# Side-chain changes in a nanobody designed against 5-hydroxyisourate hydrolase

The starting design is a 118-residue nanobody (VHH) that sits against a bacterial 5-hydroxyisourate hydrolase, using its framework as well as its CDR loops. All structures and binding effects described here are predictions from computer-generated interfaces, not measurements.

Target sequence: MGEAEQARLTTHVLDTSLGRPAAGIAVTLSRIGAAGERSVVAEAVTNADGRCDAPLMAGEAFETGTYELMFAAGDYFNALGIALAEPKFLDDVVLRFGISERRHYHVPLLLSPFGYSTYRGS

Starting design: EVQLLESGGGEVQPGGSLRLSCAASGFTYSNPMMHWYRQAPGKQREWVSTILSDGRTVYAESVKGRFTISRDNAKNTLYLQMSSLRAEDTAVYYCARPRSPYSRRLVWGQGTLVTVKP

Structure prediction before any mutation:
């Protein structure tokens, strides 16, 4: 386990229905405490490349624990003018995951109106 | 009731400047991230810029270096300073923000028209 990996949390959003990065999606990172309480750790909006300009968590702020990433996918679809039923099948997309080591975690989102995928990348 | 009111739109020559304002009222939590979007005739609405709760700003590539988002928390007002305006900036401009910290569903204003005349 090398400190050279520099502990940080990053994401990347790809709009798979359009085949391009999803710019302008609001992203919220929350830590989930032992009692289930939520604490907002970071907020961001994806840039033109579908990424955040800075890691969502890095350096001394990087801690192991249970986290959620929330992506405002419904607002993104509304902004595109896509005609979707209400409530939307995918509105806020929430990824619950664990961080067990101090290293780089990349948690991307592949997103379309009726499906998404996530995985732990590199 | 919650409300967002945009103002400051109008006609301008290419290369000109305009400052848009968006007054927020009726919201129960302060200091959300806030956004500008725009919609040109016959086109999809597109994201323009965001200011985060900590003051960081993010811009769409098409406006980077020409537009500046800012806000005055004491007045609950969001701004978009537009400079070096081009014909392709002609659009209705909308501001948007979340209603609450527990929902990311945006509340939208009615928009303000910016026309860049050739």
């Amino acid at each position: 386990m090398g400190e050279a990996e520099q502990a940080r949390l990053t994401t990347h959003v790809l709009d798979t229905s359009l085949g391009r990065p999803a710019a302008g999606i609001a992203v919220t990172l929350s830590r989930i405490g032992a009692a289930g309480e939520r604490s907002v750790v970071a907020e961001a909006v994806t840039n033109a490349d579908g990424r955040c300009d800075a890691p969502l968590m890095a350096g001394e702020a990087f801690e192991t624990g249970t986290y959620e990433l929330m992506f405002a996918a419904g607002d993104y679809f509304n902004a595109l003018g896509i005609a979707l039923a209400e409530p939307k099948f995918l509105d806020d997309v929430v990824l619950r995951f664990g961080i067990s080591e101090r290293r780089h975690y990349h948690v991307p989102l592949l997103l379309s109106p009726f499906g998404y995928s996530t995985y732990r990348g590199s | 009731e919650v409300q967002l009111l945009e103002s400051g739109g109008g006609e301008v020559q290419p290369g000109g400047s305009l400052r848009l304002s968006c007054a927020a009222s009726g919201f129960t939590y302060s200091n959300p991230m806030m956004h500008w979007y725009r919609q040109a005739p016959g086109k999809q609405r597109e994201w323009v810029s965001t200011i985060l709760s900590d003051g960081r700003t993010v811009y769409a590539e098409s406006v980077k270096g020409r537009f500046t988002i800012s806000r005055d928390n004491a007045k609950n007002t969001l701004y978009l300073q537009m400079s070096s305006l081009r014909a392709e900036d002609t659009a209705v401009y909308y501001c948007a923000r979340p209603r609450s910290p527990y929902s990311r569903r945006l509340v939208w204003g009615q928009g303000t028209l910016v026309t860049v005349k050739p």

Numbering is sequential along each chain and follows no antibody scheme. In the framework, Y37, Q44 and R45 meet a target helix at A79 and L80, while W47 covers target A23, G24 and V45. M33 of CDR1 rests against target E43. CDR2 follows the same strand: S53 and R56 form hydrogen bonds with target E43, and L52, T50 and V58 lie against target A44, V45 and N47, respectively.

In CDR3, R104 hydrogen-bonds to target T28 and lies over target M70 and A72. R105 forms a salt bridge with target D91, and L106 rests against target D75, to which its backbone makes a hydrogen bond. Each mutant is made from, and compared with, the best design so far, called the reference.

## L52W, R104K and R105Y

Should L52W, R104K and R105Y be made, recognition of the target is predicted to deteriorate sharply. The mutant cannot be placed reliably, so its contacts are unknown. Tyrosine cannot keep the salt bridge to target D91, lysine may miss target T28, and tryptophan may crowd target A44.

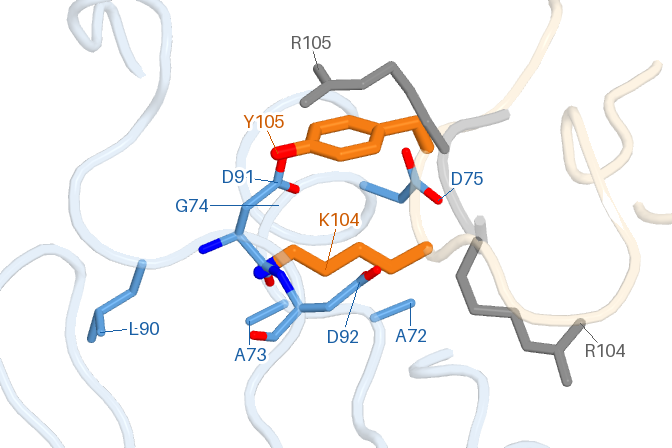
R104K and R105Y, overlaid on the reference pose near target A72, A73, G74, D75, L90, D91 and D92, with old side chains gray, new ones orange and target residues blue. Throughout, dashed lines are the polar contacts of just the one model drawn; the text counts only contacts that most of the models share.

## M33V, L52W and R56H

With M33V, L52W and R56H, the binder is expected to bind much less avidly. The original residues all meet target E43 or A44, and no dependable arrangement emerges without them. Shortening two side chains while enlarging the third plausibly spoils the fit along this strand.

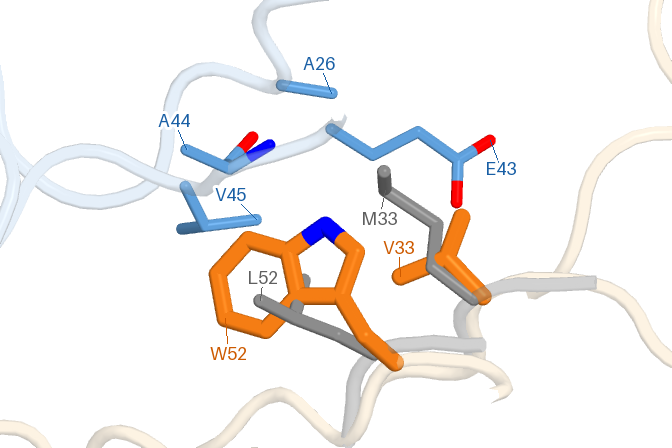
L52W and M33V, overlaid on the reference pose beside target A26, E43, A44 and V45.

## M33I, L52K and R104H

The predicted outcome for M33I, L52K and R104H, relative to the reference, is a large loss. The new geometry is uncertain. Lysine brings a charge to a nonpolar contact with target A44, which may be costly, but the three changes cannot be separated.

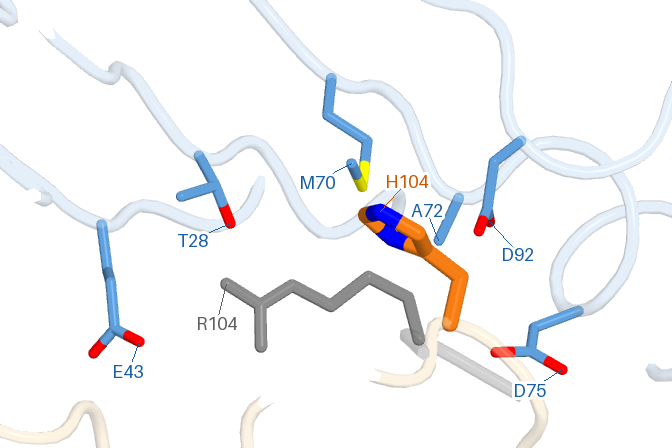
R104H, overlaid on the reference pose near target T28, M70, A72, D75 and D92.

## R105K

Within the binder, the R105K change does not appreciably alter predicted affinity. The salt bridge moves from target D91 to target E86, with the like charge of target K88 nearby. One ion pair apparently substitutes for another, and the starting design remains the reference.

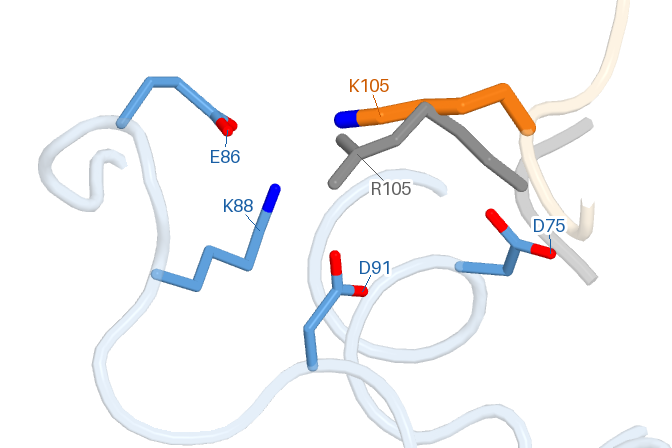
R105K with target D75, E86, K88 and D91.

## M33L, V58N and S100N

Comparing M33L, V58N and S100N with the reference gives the reference a large predicted advantage. The mutant has no well-defined placement. Binder S100 has no steady contact to lose, so suspicion falls on the altered side chain against target E43 and the polar amide replacing valine against target N47.

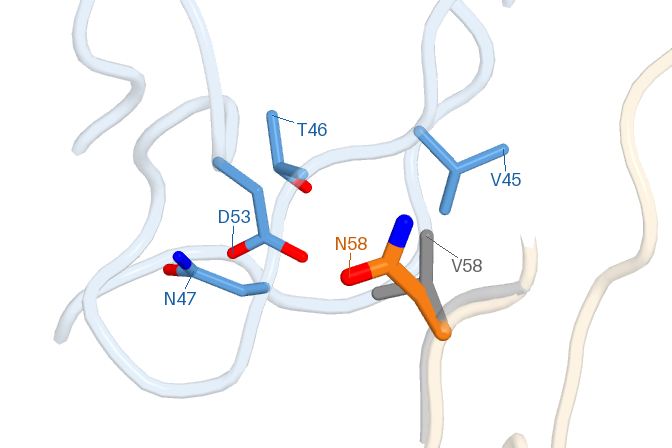
V58N, overlaid on the reference pose beside target V45, T46, N47 and D53.

## M33P

Should M33P be made, predicted recognition deteriorates severely. Methionine lies against target E43, whereas the proline mutant finds no convincing position. Proline shortens the side chain, removes a backbone hydrogen-bond donor and constrains CDR1, any of which could be responsible.

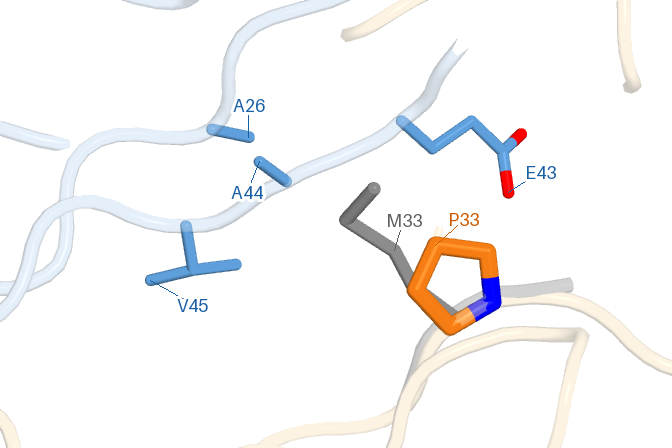
M33P with target A26, E43, A44 and V45.

## H35Y, Y102E and R104H

With H35Y, Y102E and R104H, the binder is predicted to bind far more avidly, and this mutant becomes the reference. Y35 grazes target G24, A26 and V45, where histidine has no steady contact. H104 stays against target M70 and A72 but gives up the hydrogen bond to target T28. Neither residue at binder position 102 engages the target steadily.

The framework also gains contacts: Q44 hydrogen-bonds to target R20, W47 reaches target N47, and W108 meets target A79. This suggests better overall seating, although no single change can take the credit from this comparison.

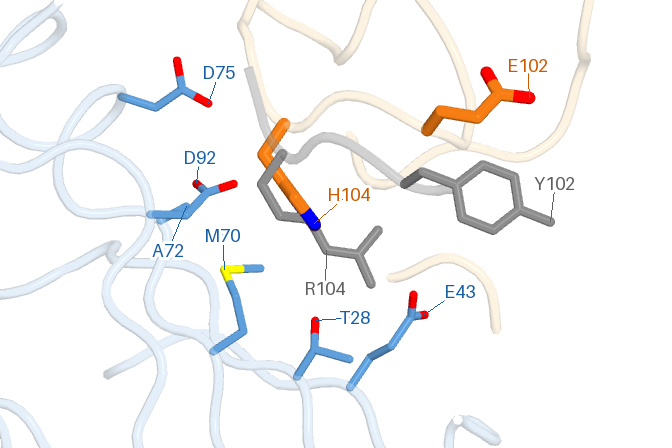
R104H and Y102E with target T28, E43, M70, A72, D75 and D92.

## Y35H

The computed binding outcome for Y35H, set against the new reference, is a loss. Restoring histidine removes the light contact with target G24, A26 and V45. This reversal isolates a contribution from tyrosine, whose longer side chain probably fills space that histidine leaves open.

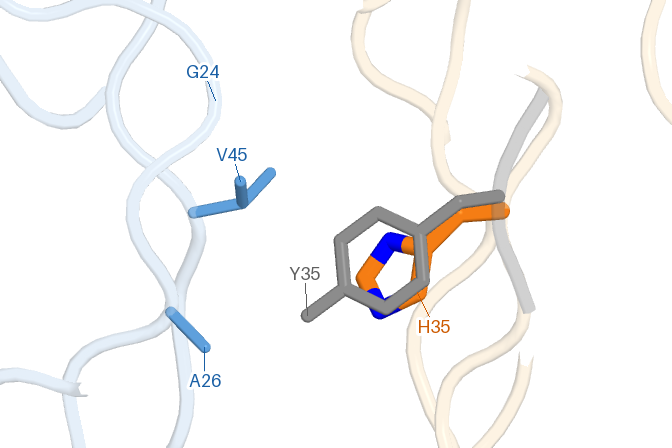
Y35H with target G24, A26 and V45.

## Y35H, V58N and E102Y

Together, Y35H, V58N and E102Y greatly decrease the binder's predicted affinity. No trustworthy complex results. Y35H is unfavorable alone, and the further cost may come from disturbing the contact of V58 with target V45 and N47, though an indirect effect of E102Y remains possible.

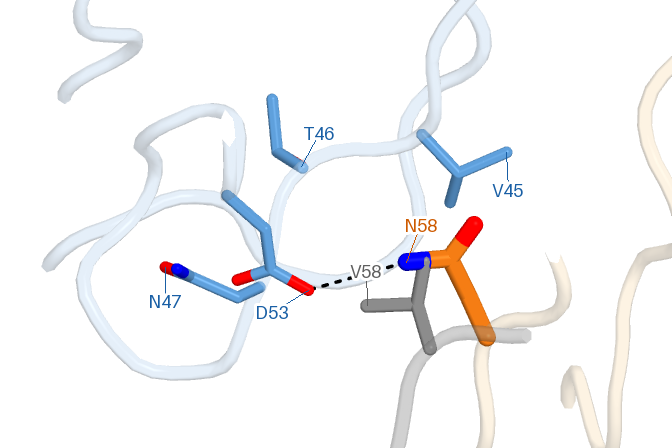
V58N with target V45, T46, N47 and D53.

## S103N

Between S103N and the reference, a large predicted binding advantage goes to the mutant, which becomes the new reference. Neither serine nor asparagine touches the target steadily, so direct contact does not explain the gain.

The neighboring binder residues do change partners. H104 leaves target M70 and gains a hydrogen bond to target D75, while R105 exchanges a salt bridge with target E86 for one with D75. Asparagine may favor a CDR3 conformation that turns both toward this aspartate.

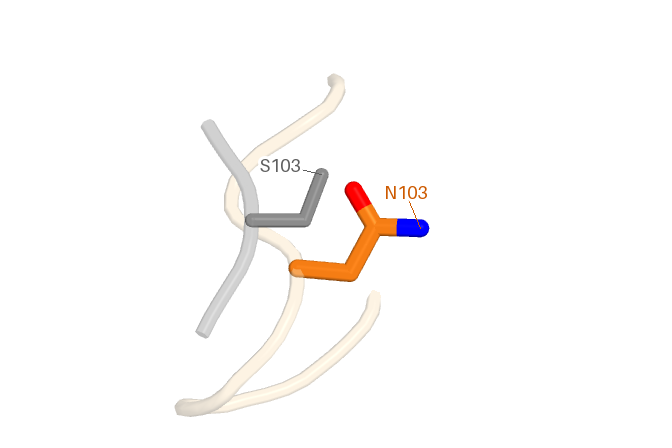
S103N, with no target residue close enough to be drawn.

## V58N, N103S and R105K

Should V58N, N103S and R105K be made, recognition is expected to deteriorate markedly. The mutant's contacts cannot be assigned, but undoing S103N could account for much of the loss. Lysine may also be less able than arginine to bridge target D75 and D91, and V58N again disturbs a nonpolar contact.

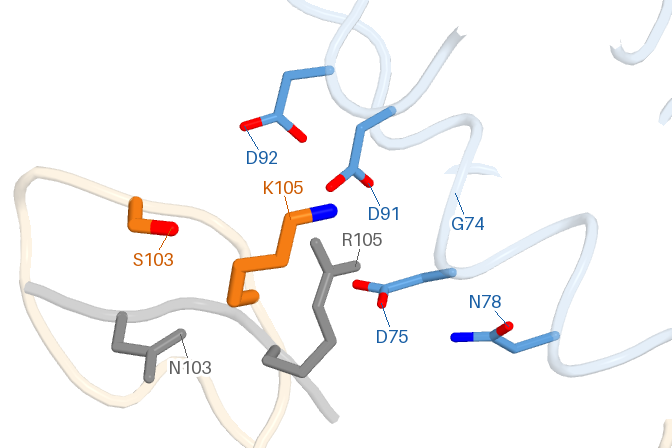
R105K and N103S with target G74, D75, N78, D91 and D92.

## M33H, Y35M and L106H

With M33H, Y35M and L106H, the modelled binder holds the target far less avidly. In the reference, M33 and Y35 only brush the surface around target A26, whereas L106 sits against target D75. The mutant's orientation is unresolved, leaving the blame undivided between CDR1 and CDR3.

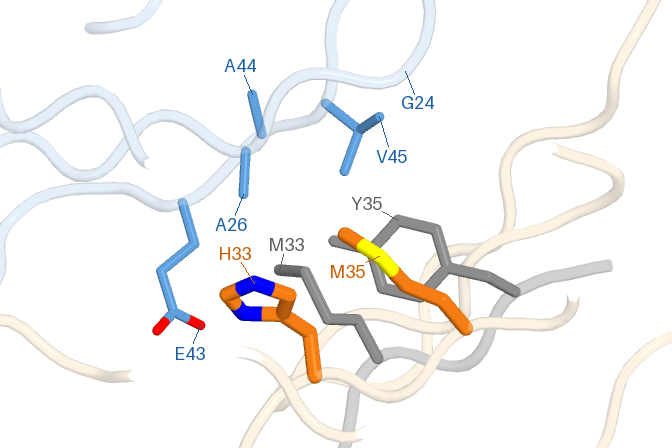
M33H and Y35M with target G24, A26, E43, A44 and V45.

## V58S, H104R and R105K

For V58S, H104R and R105K, the predicted outcome is a heavy loss against the reference. S58 trades valine's contact with target V45 and N47 for a hydrogen bond to target D53. R104 lies against target M70 and forms a salt bridge with target D92, K105 retains target D91, and Y37 gains a hydrogen bond to the backbone of target G24.

However, both changed CDR3 residues let go of target D75. The new polar contacts apparently cannot repay that loss and the loosened packing in CDR2.

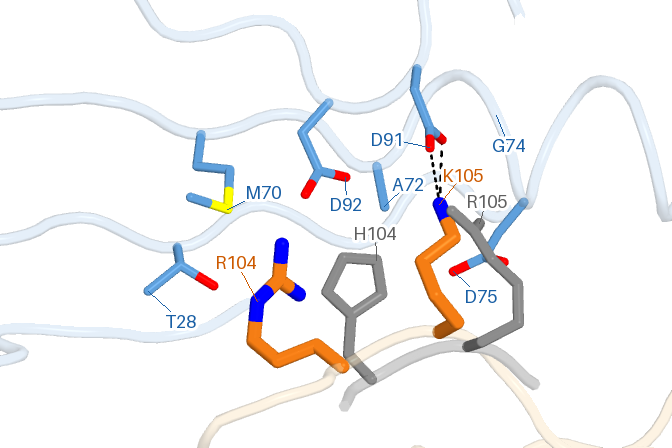
H104R and R105K with target T28, M70, A72, G74, D75, D91 and D92.

## T50W, V58S and H104T

Within the binder, T50W, V58S and H104T strongly decrease computed affinity. No reliable binding mode is found. Tryptophan may be too large for threonine's place against target V45, serine offers that residue less nonpolar surface, and T104 is probably too short to span target D75 and D92.

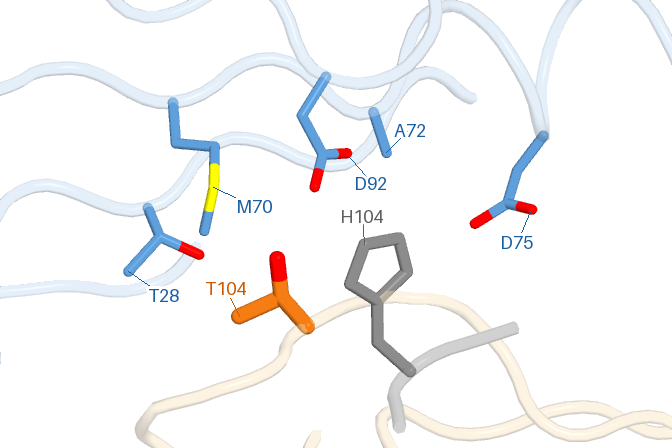
H104T with target T28, M70, A72, D75 and D92.

## Y35H, V58T and H104R

Weighed against Y35H, V58T and H104R, the reference has a wide advantage in predicted binding. H35 loses tyrosine's light contacts. T58 keeps target V45 but exchanges target N47 for a hydrogen bond to target D53. R104 rests on target M70 without histidine's bonds to target D75 and D92.

Elsewhere, binder M33 settles against target A26, and R105 approaches the like charge of target K88. Several penalties probably add together.

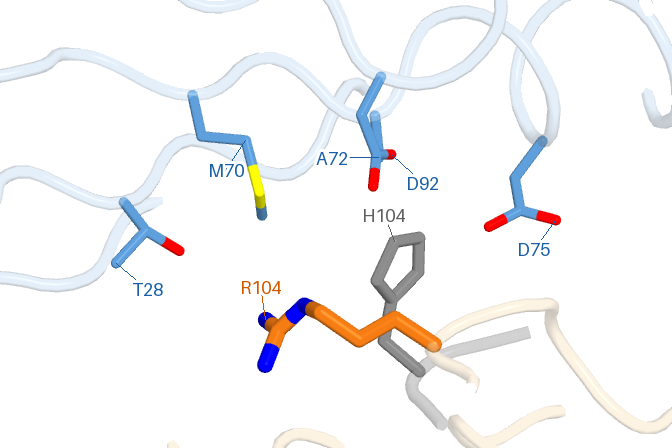
H104R with target T28, M70, A72, D75 and D92.

## V58F

Should V58F be made, modelled recognition deteriorates steeply. Valine fits against target V45 and N47, whereas the phenylalanine mutant cannot be positioned with confidence. Both side chains are hydrophobic, which points to size or shape as the difficulty.

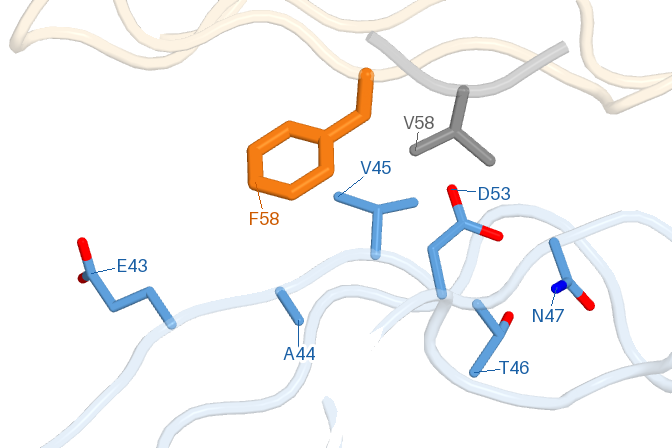
V58F with target E43, A44, V45, T46, N47 and D53.

## L106H

With L106H, the binder is expected to bind much less tightly, and its placement becomes uncertain. Leucine engages target D75 through both side chain and backbone. Histidine could in principle keep the backbone hydrogen bond, so leucine's aliphatic side chain may be what holds this segment in position.

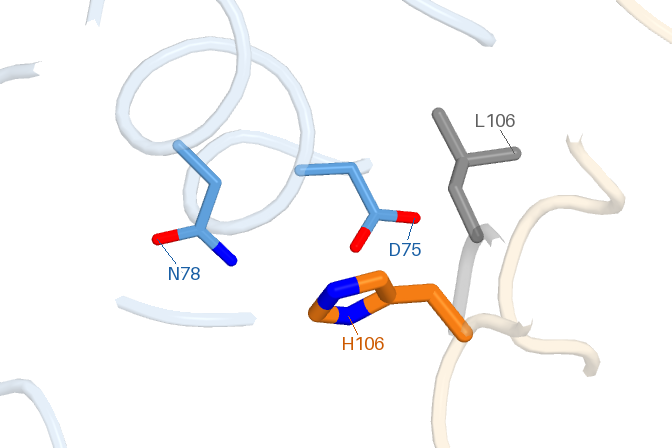
L106H with target D75 and N78.

## L52K, S53G and V58L

The computed outcome for L52K, S53G and V58L is a substantial loss of binding. No clear interface emerges. Glycine removes the hydroxyl available to target E43, lysine puts a charge beside target A44 and V45, and leucine may overfill valine's space. Their separate costs are unknown.

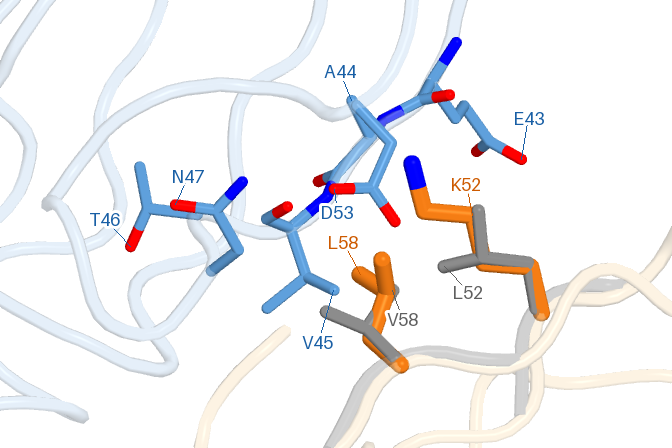
V58L and L52K, overlaid on the reference pose beside target E43, A44, V45, T46, N47 and D53.

## H104W

The H104W change greatly decreases the binder's predicted affinity. Histidine hydrogen-bonds to target D75 and D92, while tryptophan yields no credible arrangement. Its bulkier ring, with only one nitrogen, seems poorly suited to serving both aspartates.

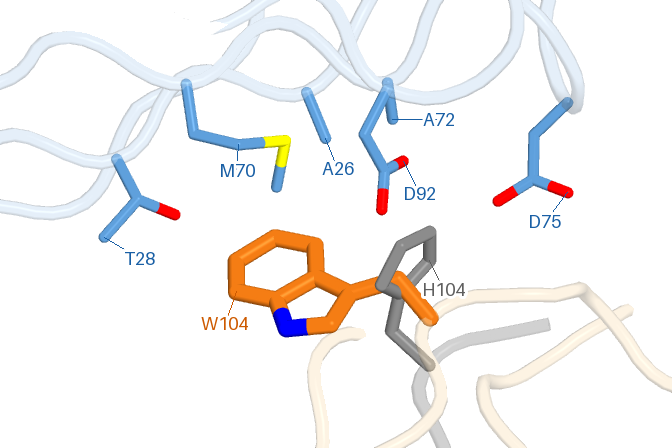
H104W with target A26, T28, M70, A72, D75 and D92.

## The design carrying H35Y, Y102E, S103N and R104H

The best design overall is the reference established by S103N. It has a confidently modelled interface and is predicted to bind far better than the starting design.

Final design: EVQLLESGGGEVQPGGSLRLSCAASGFTYSNPMMYWYRQAPGKQREWVSTILSDGRTVYAESVKGRFTISRDNAKNTLYLQMSSLRAEDTAVYYCARPRSPENHRLVWGQGTLVTVKP

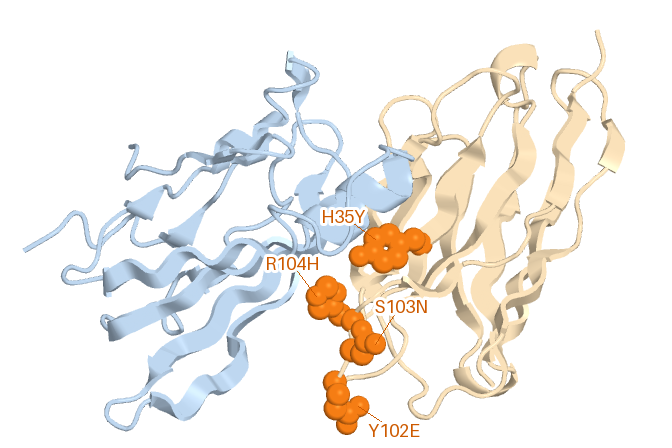
The final complex, with the target pale blue, the binder pale orange and the side chains that differ from the start as orange spheres.

The predictions favor a CDR3 that engages the target's acidic patch at D75, D91 and D92. In the binder, this means a compact, hydrogen-bonding histidine at 104, arginine at 105 and leucine at 106, with asparagine at 103 apparently helping indirectly. More positive charge is not enough, since mutants restoring R104 fare poorly, albeit alongside other changes. E102 is carried along without a separately established benefit.

Along the target strand from E43 to N47, the favored binder has modestly sized side chains at T50, L52 and V58, and hydrogen-bonding partners at S53 and R56. Tyrosine is preferred to histidine at binder position 35 despite its light touch. Framework residues Y37, Q44, R45 and W108 hold the target helix at A79 and L80, and W47 covers target A23, G24 and N47, although alternatives to these framework residues are untested.

The predictions argue most directly against proline at binder position 33, phenylalanine at 58, tryptophan at 104 and histidine at 106. Combined changes suggest also avoiding bulk or charge at 52, polar residues at 58, and any exchange that gives up the hold on target D75.